Student: The target is a fibronectin type-III domain of Drosophila melanogaster Dscam1.

Target sequence: MPYALKVLDKSGRSVQLSWAQPYDGNSPLDRYIIEFKRSRASWSEIDRVIVPGHTTEAQVQKLSPATTYNIRIVAENAIGTSQSSEAVTIITAEE

Starting minibinder: SFSLRKFQEDAQENIRNMQRALQKMLKAGGVDPQDPQDLLQMLQQLEQRLQGVESDEDMKALEKALDKAYDILDPLLRQAQSQ

A model of the two together, with the target as the first chain:
């Protein structure tokens, strides 16, 4: 699984994230899936951003201002998807 | 039932996320620790109630209590993360 998920920067509508690439177990990573939701919502009501498997930084855009989000990340290879990282909790800036 | 188990799993995960955020605030400093500590105590009580959920009325009461917990958490996050 990916780990050390961190918020590098945030605005009223975006969050810049970084993470550490997991050990791939001799199966190269195809992609990461960044999963996010409003904090009060169920994880069944998530949005996703997909980025290439060599990436360790990404931006989540089109967020609502002054809104609290939970964000986590999973890795995917040819065999399947990893467990998600621990979720981070952030509140976007006011506008 | 499936609906009850789904509710318990979702609520437990959301409580865990709130607890993690509060513990991070306490570790970082910069806010009065009383409010995060009080909310952590409330969340512990909500976890216990969650284990005893048996009816739709229990679920609705817990949803309402969780909303109150979020109403307390959000201002704390805004304060901690704006500094």
């Amino acid at each position: 699984m990916p780990y050390a998920l961190k918020v590098l920067d945030k605005s009223g509508r975006s969050v810049q994230l970084s993470w550490a690439q997991p050990y791939d177990g001799n199966s190269p990573l195809d992609r990461y899936i960044i999963e996010f939701k409003r904090s009060r919502a169920s994880w069944s009501e998530i949005d996703r951003v997909i980025v290439p498997g060599h990436t360790t930084e990404a931006q989540v855009q089109k967020l609502s201002p002054a809104t609290t989000y939970n964000i986590r990340i999973v890795a995917e290879n040819a065999i399947g998807t990893s467990q998600s990282s621990e979720a981070v909790t952030i509140i976007t800036a006011e506008e | 039932s499936f609906s009850l188990r789904k509710f318990q799993e979702d609520a437990q995960e959301n409580i865990r996320n709130m607890q993690r955020a509060l513990q991070k605030m306490l570790k970082a400093g910069g806010v009065d620790p009383q409010d995060p500590q009080d909310l952590l105590q409330m969340l512990q009580q909500l976890e216990q109630r969650l284990q005893g959920v048996e009816s739709d009325e229990d679920m609705k009461a817990l949803e309402k209590a969780l909303d109150k917990a979020y109403d307390i958490l959000d201002p704390l996050l805004r304060q901690a993360q704006s500094q």

Tutor: All structures and binding effects here are inferred by computation rather than measured.

Student: What does Q to R at position 44 of the binder do?

Tutor: Predicted affinity is about the same. Neither side chain at this helix 2 position keeps contact with the target, and the starting design remains the current lead.

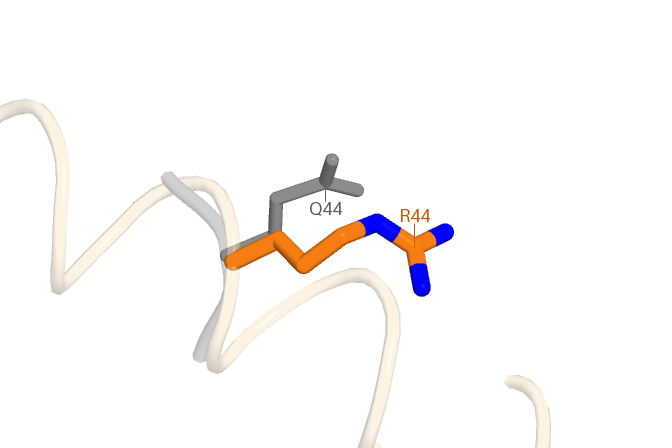
Q to R at position 44, with the old side chain gray and the new one orange; target residues, blue in close-ups, are too distant to appear here. Only one of the repeated predictions is pictured each time, with dashes for its possible hydrogen bonds; the text follows the consensus of the predictions, so the two can differ.

Student: And E to D at position 13?

Tutor: It comes out behind in the prediction. E13, in helix 1, rests against the target's W43. The shorter aspartate keeps that contact and adds a hydrogen bond to W43, but the binder's N14 loses its bond to the backbone of target A41, which may outweigh the gain.

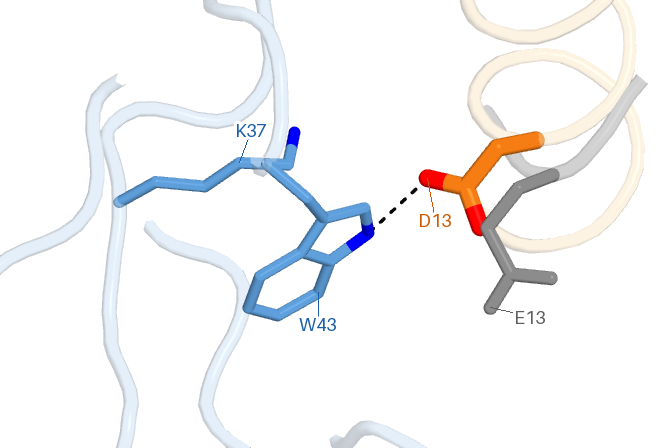
E to D at position 13, beside target K37 and W43.

Student: What about N to L at position 14?

Tutor: That is predicted to weaken binding greatly. N14, in helix 1, hydrogen-bonds to the target's K37 and the backbone of its A41. The mutant cannot be placed reliably on the target, plausibly because leucine's side chain can neither donate nor accept a hydrogen bond.

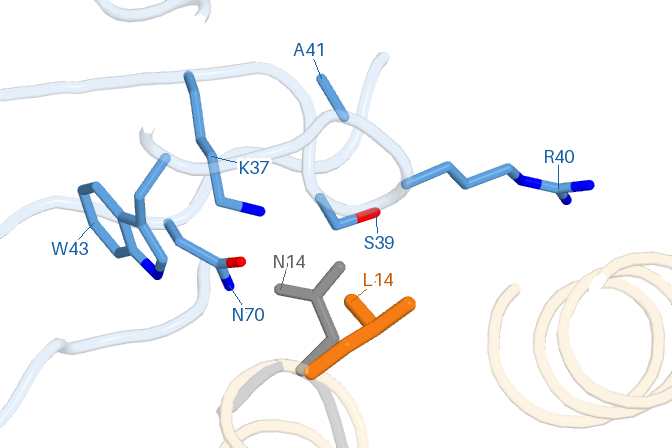
N to L at position 14, laid onto the current lead's pose near target K37, S39 and A41.

Student: How does N to I at position 17 fare, together with D to Y at position 71?

Tutor: The pair is far inferior by the score. In the current lead, N17 of helix 1 lies against target N70, and D71 of helix 3 forms a salt bridge with target R40. The mutant's placement is uncertain. Losing the charge could hurt, as could a beta-branched residue in a helix, but the effects cannot be separated.

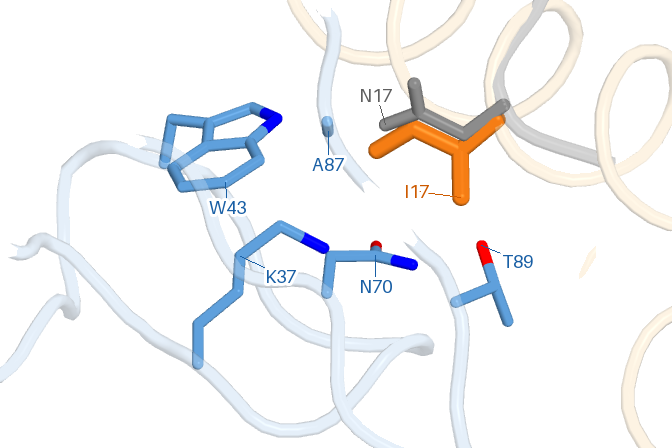
N to I at position 17, overlaid on the current lead's pose near target W43 and N70.

Student: And N to G at position 17, alone?

Tutor: Predicted affinity is much lower, and no dependable binding arrangement emerges. Glycine leaves no side chain to meet target N70 and tends to loosen helices, so either effect could contribute.

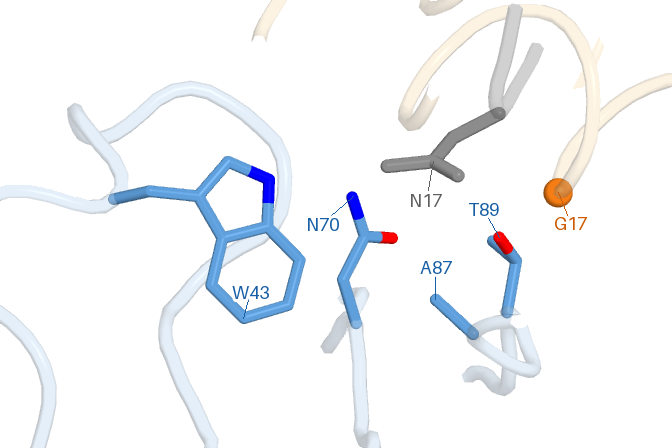
N to G at position 17, with target W43, N70, A87 and T89.

Student: What happens with Y to L at position 70?

Tutor: It falls far behind in the prediction. Y70, in helix 3, lies against target S39 and R40 and hydrogen-bonds to the S39 backbone. Leucine has neither the ring nor the hydroxyl, which may be why the complex becomes uncertain.

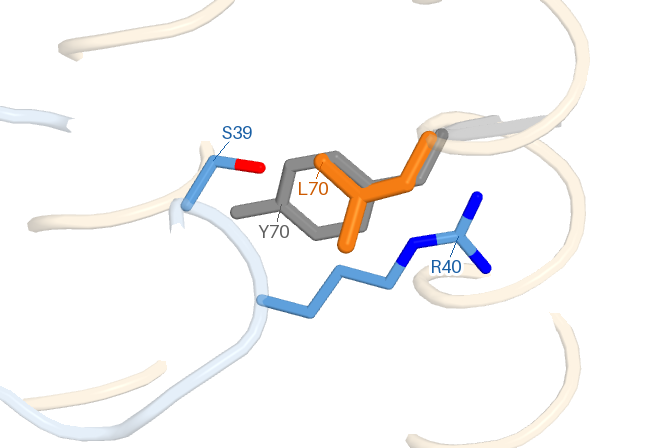
Y to L at position 70, laid onto the current lead's pose beside target S39 and R40.

Student: Suppose K to W at position 6 comes with Y to K at position 70?

Tutor: Together they are predicted to weaken binding sharply, leaving no trustworthy pose. K6, in helix 1, only grazes target S42 and S44. Lysine at 70 would put a positive charge near target R40 in place of the ring, though the bulky tryptophan may share the blame.

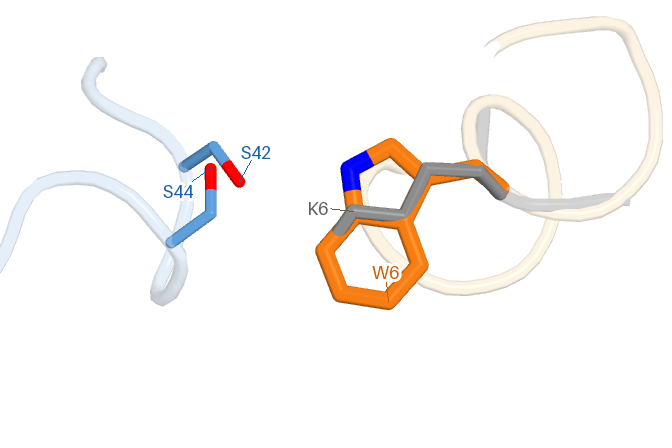
K to W at position 6, overlaid on the current lead's pose by target S42 and S44.

Student: What does Q to L at position 81 do?

Tutor: It is much inferior by the score. Q81, near the end of helix 3, hydrogen-bonds to target K10 and the backbone of target T89 and I91. Leucine just leans on I91, apparently a poor substitute for an amide that pairs with a strand's exposed backbone.

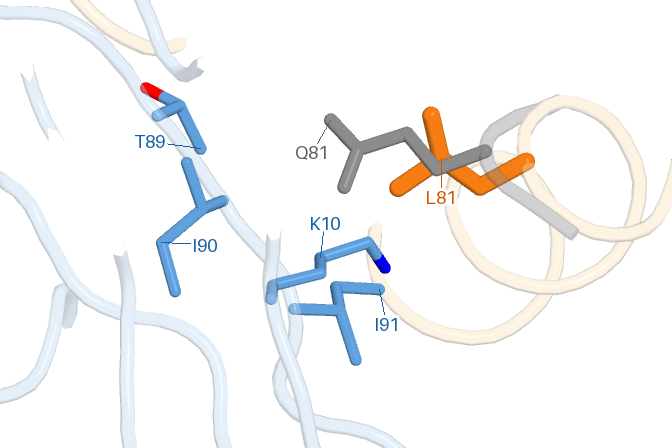
Q to L at position 81, with target K10, T89 and I91.

Student: And L to T at position 77?

Tutor: Predicted affinity is far lower. L77, in helix 3, makes a hydrophobic contact with target I91. Threonine is shorter, more polar and less suited to helices, so it probably serves that patch poorly, though the mutant's own contacts are unresolved.

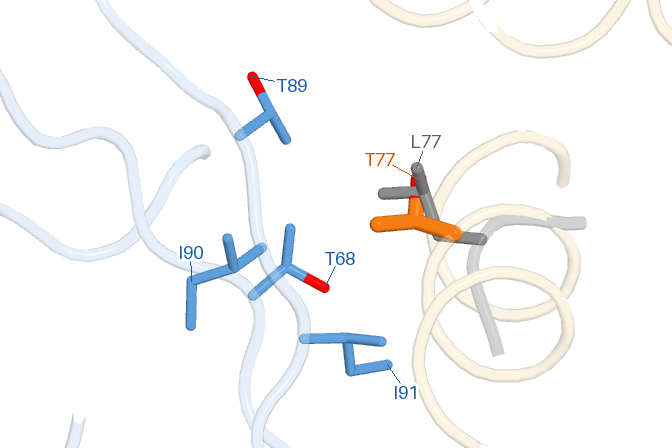
L to T at position 77, laid onto the current lead's pose near target T68, T89 and I91.

Student: How about Y to W at position 70?

Tutor: This mutant comes out behind in the prediction. Tryptophan still touches target S39 and R40 and also reaches T68 and T89, but the hydrogen bond to S39 disappears. Binder N14 also loses its bonds to target K37 and A41, suggesting that the larger ring disturbs the polar contacts nearby.

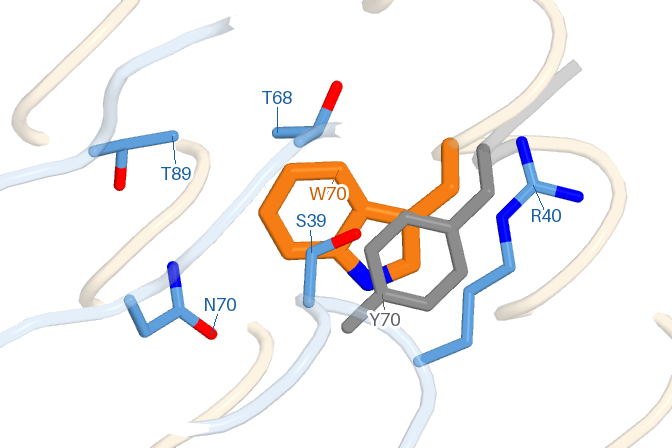
Y to W at position 70, among target S39, R40, T68 and T89.

Student: And L to F at position 77?

Tutor: It is predicted to weaken binding. Phenylalanine extends the contact from target I91 to T68 and T89. Meanwhile binder A21 parts from target T89, binder D74 loses its hydrogen bond to target T68, and binder R78 its salt bridge to target E94. The added bulk seems to come at its neighbours' expense.

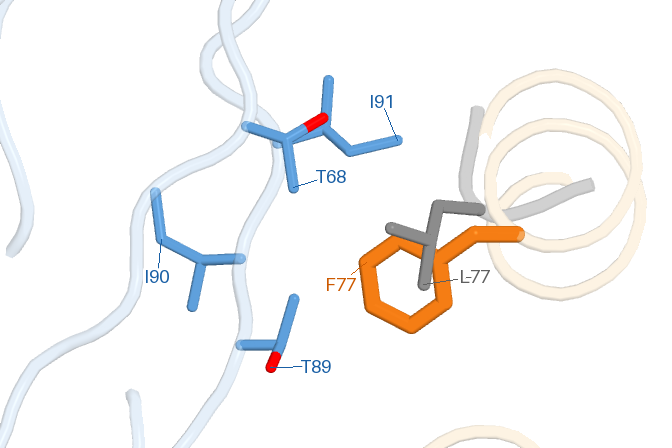
L to F at position 77, with target T68, T89 and I91.

Student: What about Q to F at position 81?

Tutor: By the score, it is inferior to the current lead. The ring merely brushes target K10, and glutamine's hydrogen bonds are gone, the likely cost. The contacts do not explain why the drop is smaller than with leucine.

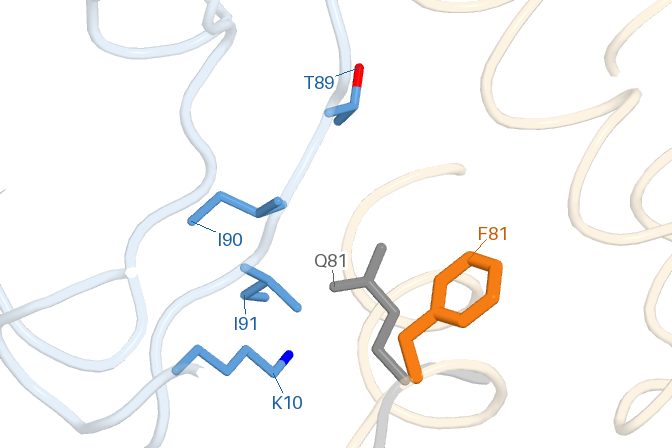
Q to F at position 81, near target K10, T89 and I91.

Student: What comes of D to N at position 10?

Tutor: Predicted affinity is much lower. D10, in helix 1, hydrogen-bonds to target S42, whereas asparagine only sits against it. The two are similar in size, so the charged carboxylate is probably the better partner for this loop serine.

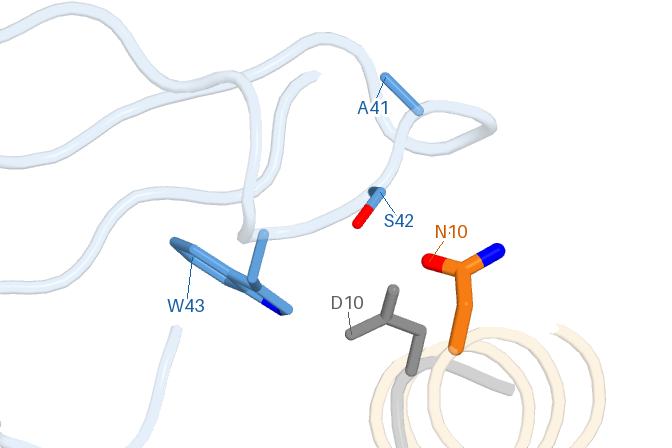
D to N at position 10, beside target A41, S42 and W43.

Student: And A to M at position 21?

Tutor: It lands far behind in the prediction, with no convincing fit to the target. A21, in helix 1, nestles against target T89, where a long methionine may simply lack room.

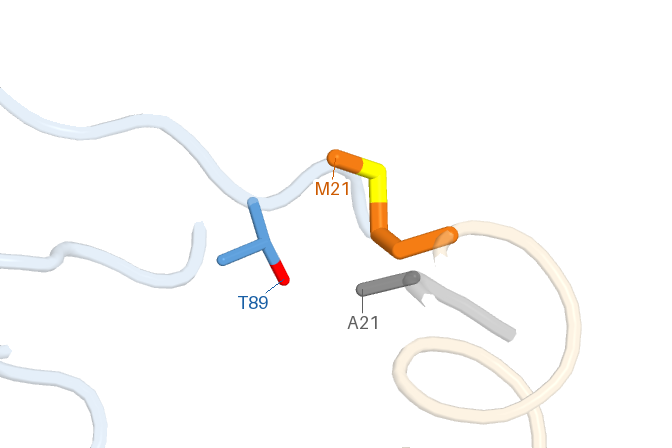
A to M at position 21, next to target T89.

Student: What of D to E at position 67 with Y to E at position 70?

Tutor: That mutant is far inferior by the score, and how it would sit is unclear. D67, in helix 3, only skims target R40, while Y70 lies against it. Glutamates might seem to suit an arginine, but losing the ring is a plausible cost, given leucine at 70. Neither change is isolated here.

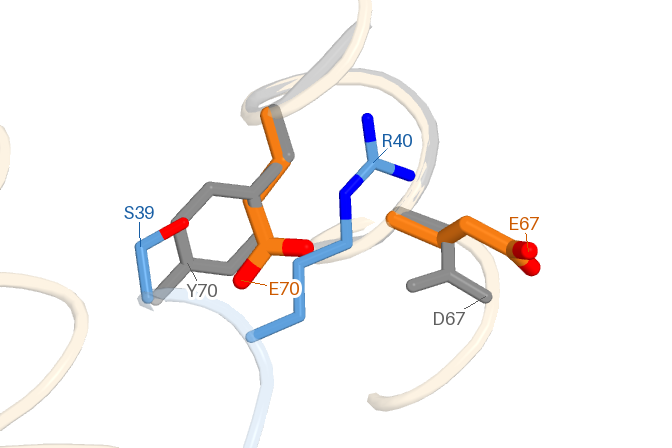
Y to E at position 70 and D to E at position 67, overlaid on the current lead's pose by target S39 and R40.

Student: How does N to L at position 17 fare?

Tutor: It is predicted to strengthen binding, and this mutant becomes the current lead. Leucine keeps asparagine's contact with target N70 and also meets W43, probably covering part of that nonpolar ring. It favors helices too, more than glycine or isoleucine, although isoleucine appears only alongside another change.

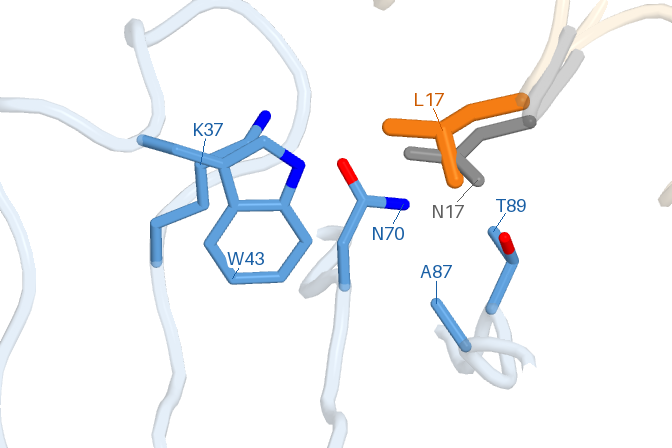
N to L at position 17, with target K37, W43 and N70.

Student: On that design, what about D to N at position 38 with P to D at position 75?

Tutor: The pair comes out ahead in the prediction, and both changes join L17 in the current lead. Neither position holds a contact with the target, before or after. Binder N14 gains a hydrogen bond to the backbone of target S39, while binder Y70 loses its bond and packing there, and binder L77 loses a contact with target T89. Removing a proline might steady helix 3, but the contacts do not explain the gain, and position 38 in helix 2 could contribute.

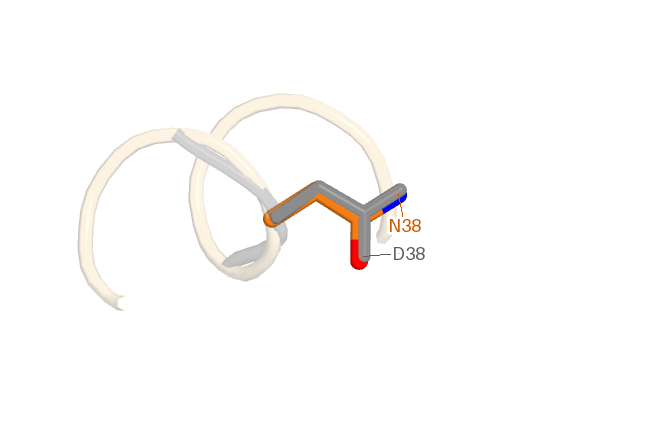
D to N at position 38, with no target residue near enough to draw.

Student: And D to K at position 35?

Tutor: It is about level by the score, so the current lead stays. This helix 2 position has no lasting contact with the target with either charge.

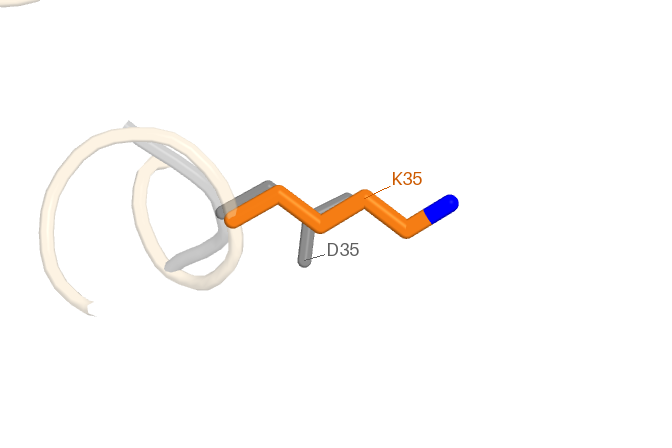
D to K at position 35, with no target residue in drawing range.

Student: What does P to I at position 36 do?

Tutor: Predicted affinity is essentially unchanged, and the change is not kept. Neither residue at this helix 2 position engages the target steadily. Binder D74 gains a contact with target I91, without evident benefit.

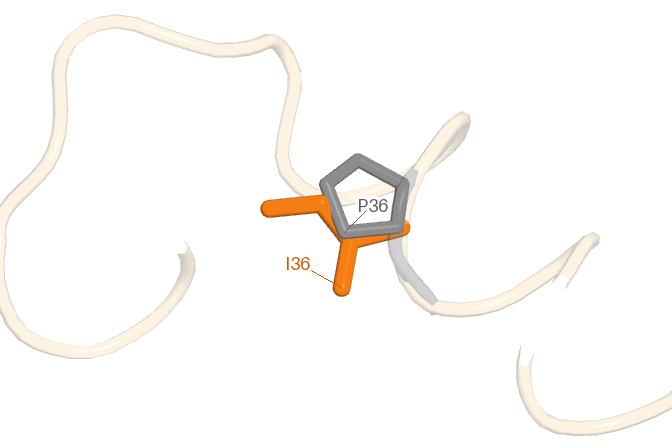
P to I at position 36, with no target residue close enough to show.

Student: Which design is best overall?

Tutor: The one carrying N to L at position 17, D to N at position 38 and P to D at position 75. It is far superior to the start by the score, and its interface is confidently predicted.

Final sequence: SFSLRKFQEDAQENIRLMQRALQKMLKAGGVDPQDPQNLLQMLQQLEQRLQGVESDEDMKALEKALDKAYDILDDLLRQAQSQ

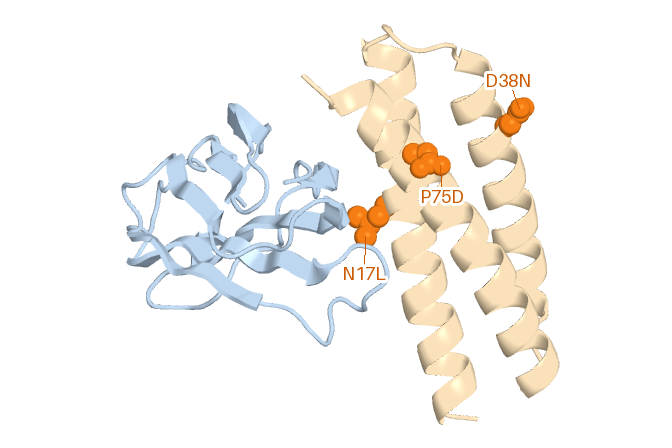
The final complex, with the target pale blue, the binder pale orange and the side chains that differ from the start as orange spheres.

Student: So what does this target want from a binder?

Tutor: The predictions favor well-placed polar groups around modest hydrophobic contacts, on helices 1 and 3. On helix 1, that means aspartate at 10 for target S42, glutamate at 13 for target W43, and asparagine at 14 for target K37 and the neighbouring loop backbone. Leucine suits 17, against target W43 and N70, and a small alanine suits 21, against target T89.

On helix 3, they favor tyrosine at 70 against target R40, leucine at 77 against target I91, and glutamine at 81 for target K10 and the backbone of T89 and I91. Binder D67, D71 and D74 form salt bridges with target R40 in the final model, though none is changed alone. Aspartate at 75 and asparagine at 38 are supported only as a pair, and the single changes on helix 2 make little difference.

The predictions argue against trading the hydrogen bonds at 14 or 81 for hydrophobic contact, removing the charge at 10 or the ring at 70, shrinking 17 or 77, and adding bulk at 21, 70 or 77. A side chain that touches more of the target can still lower predicted affinity when its neighbours lose their contacts.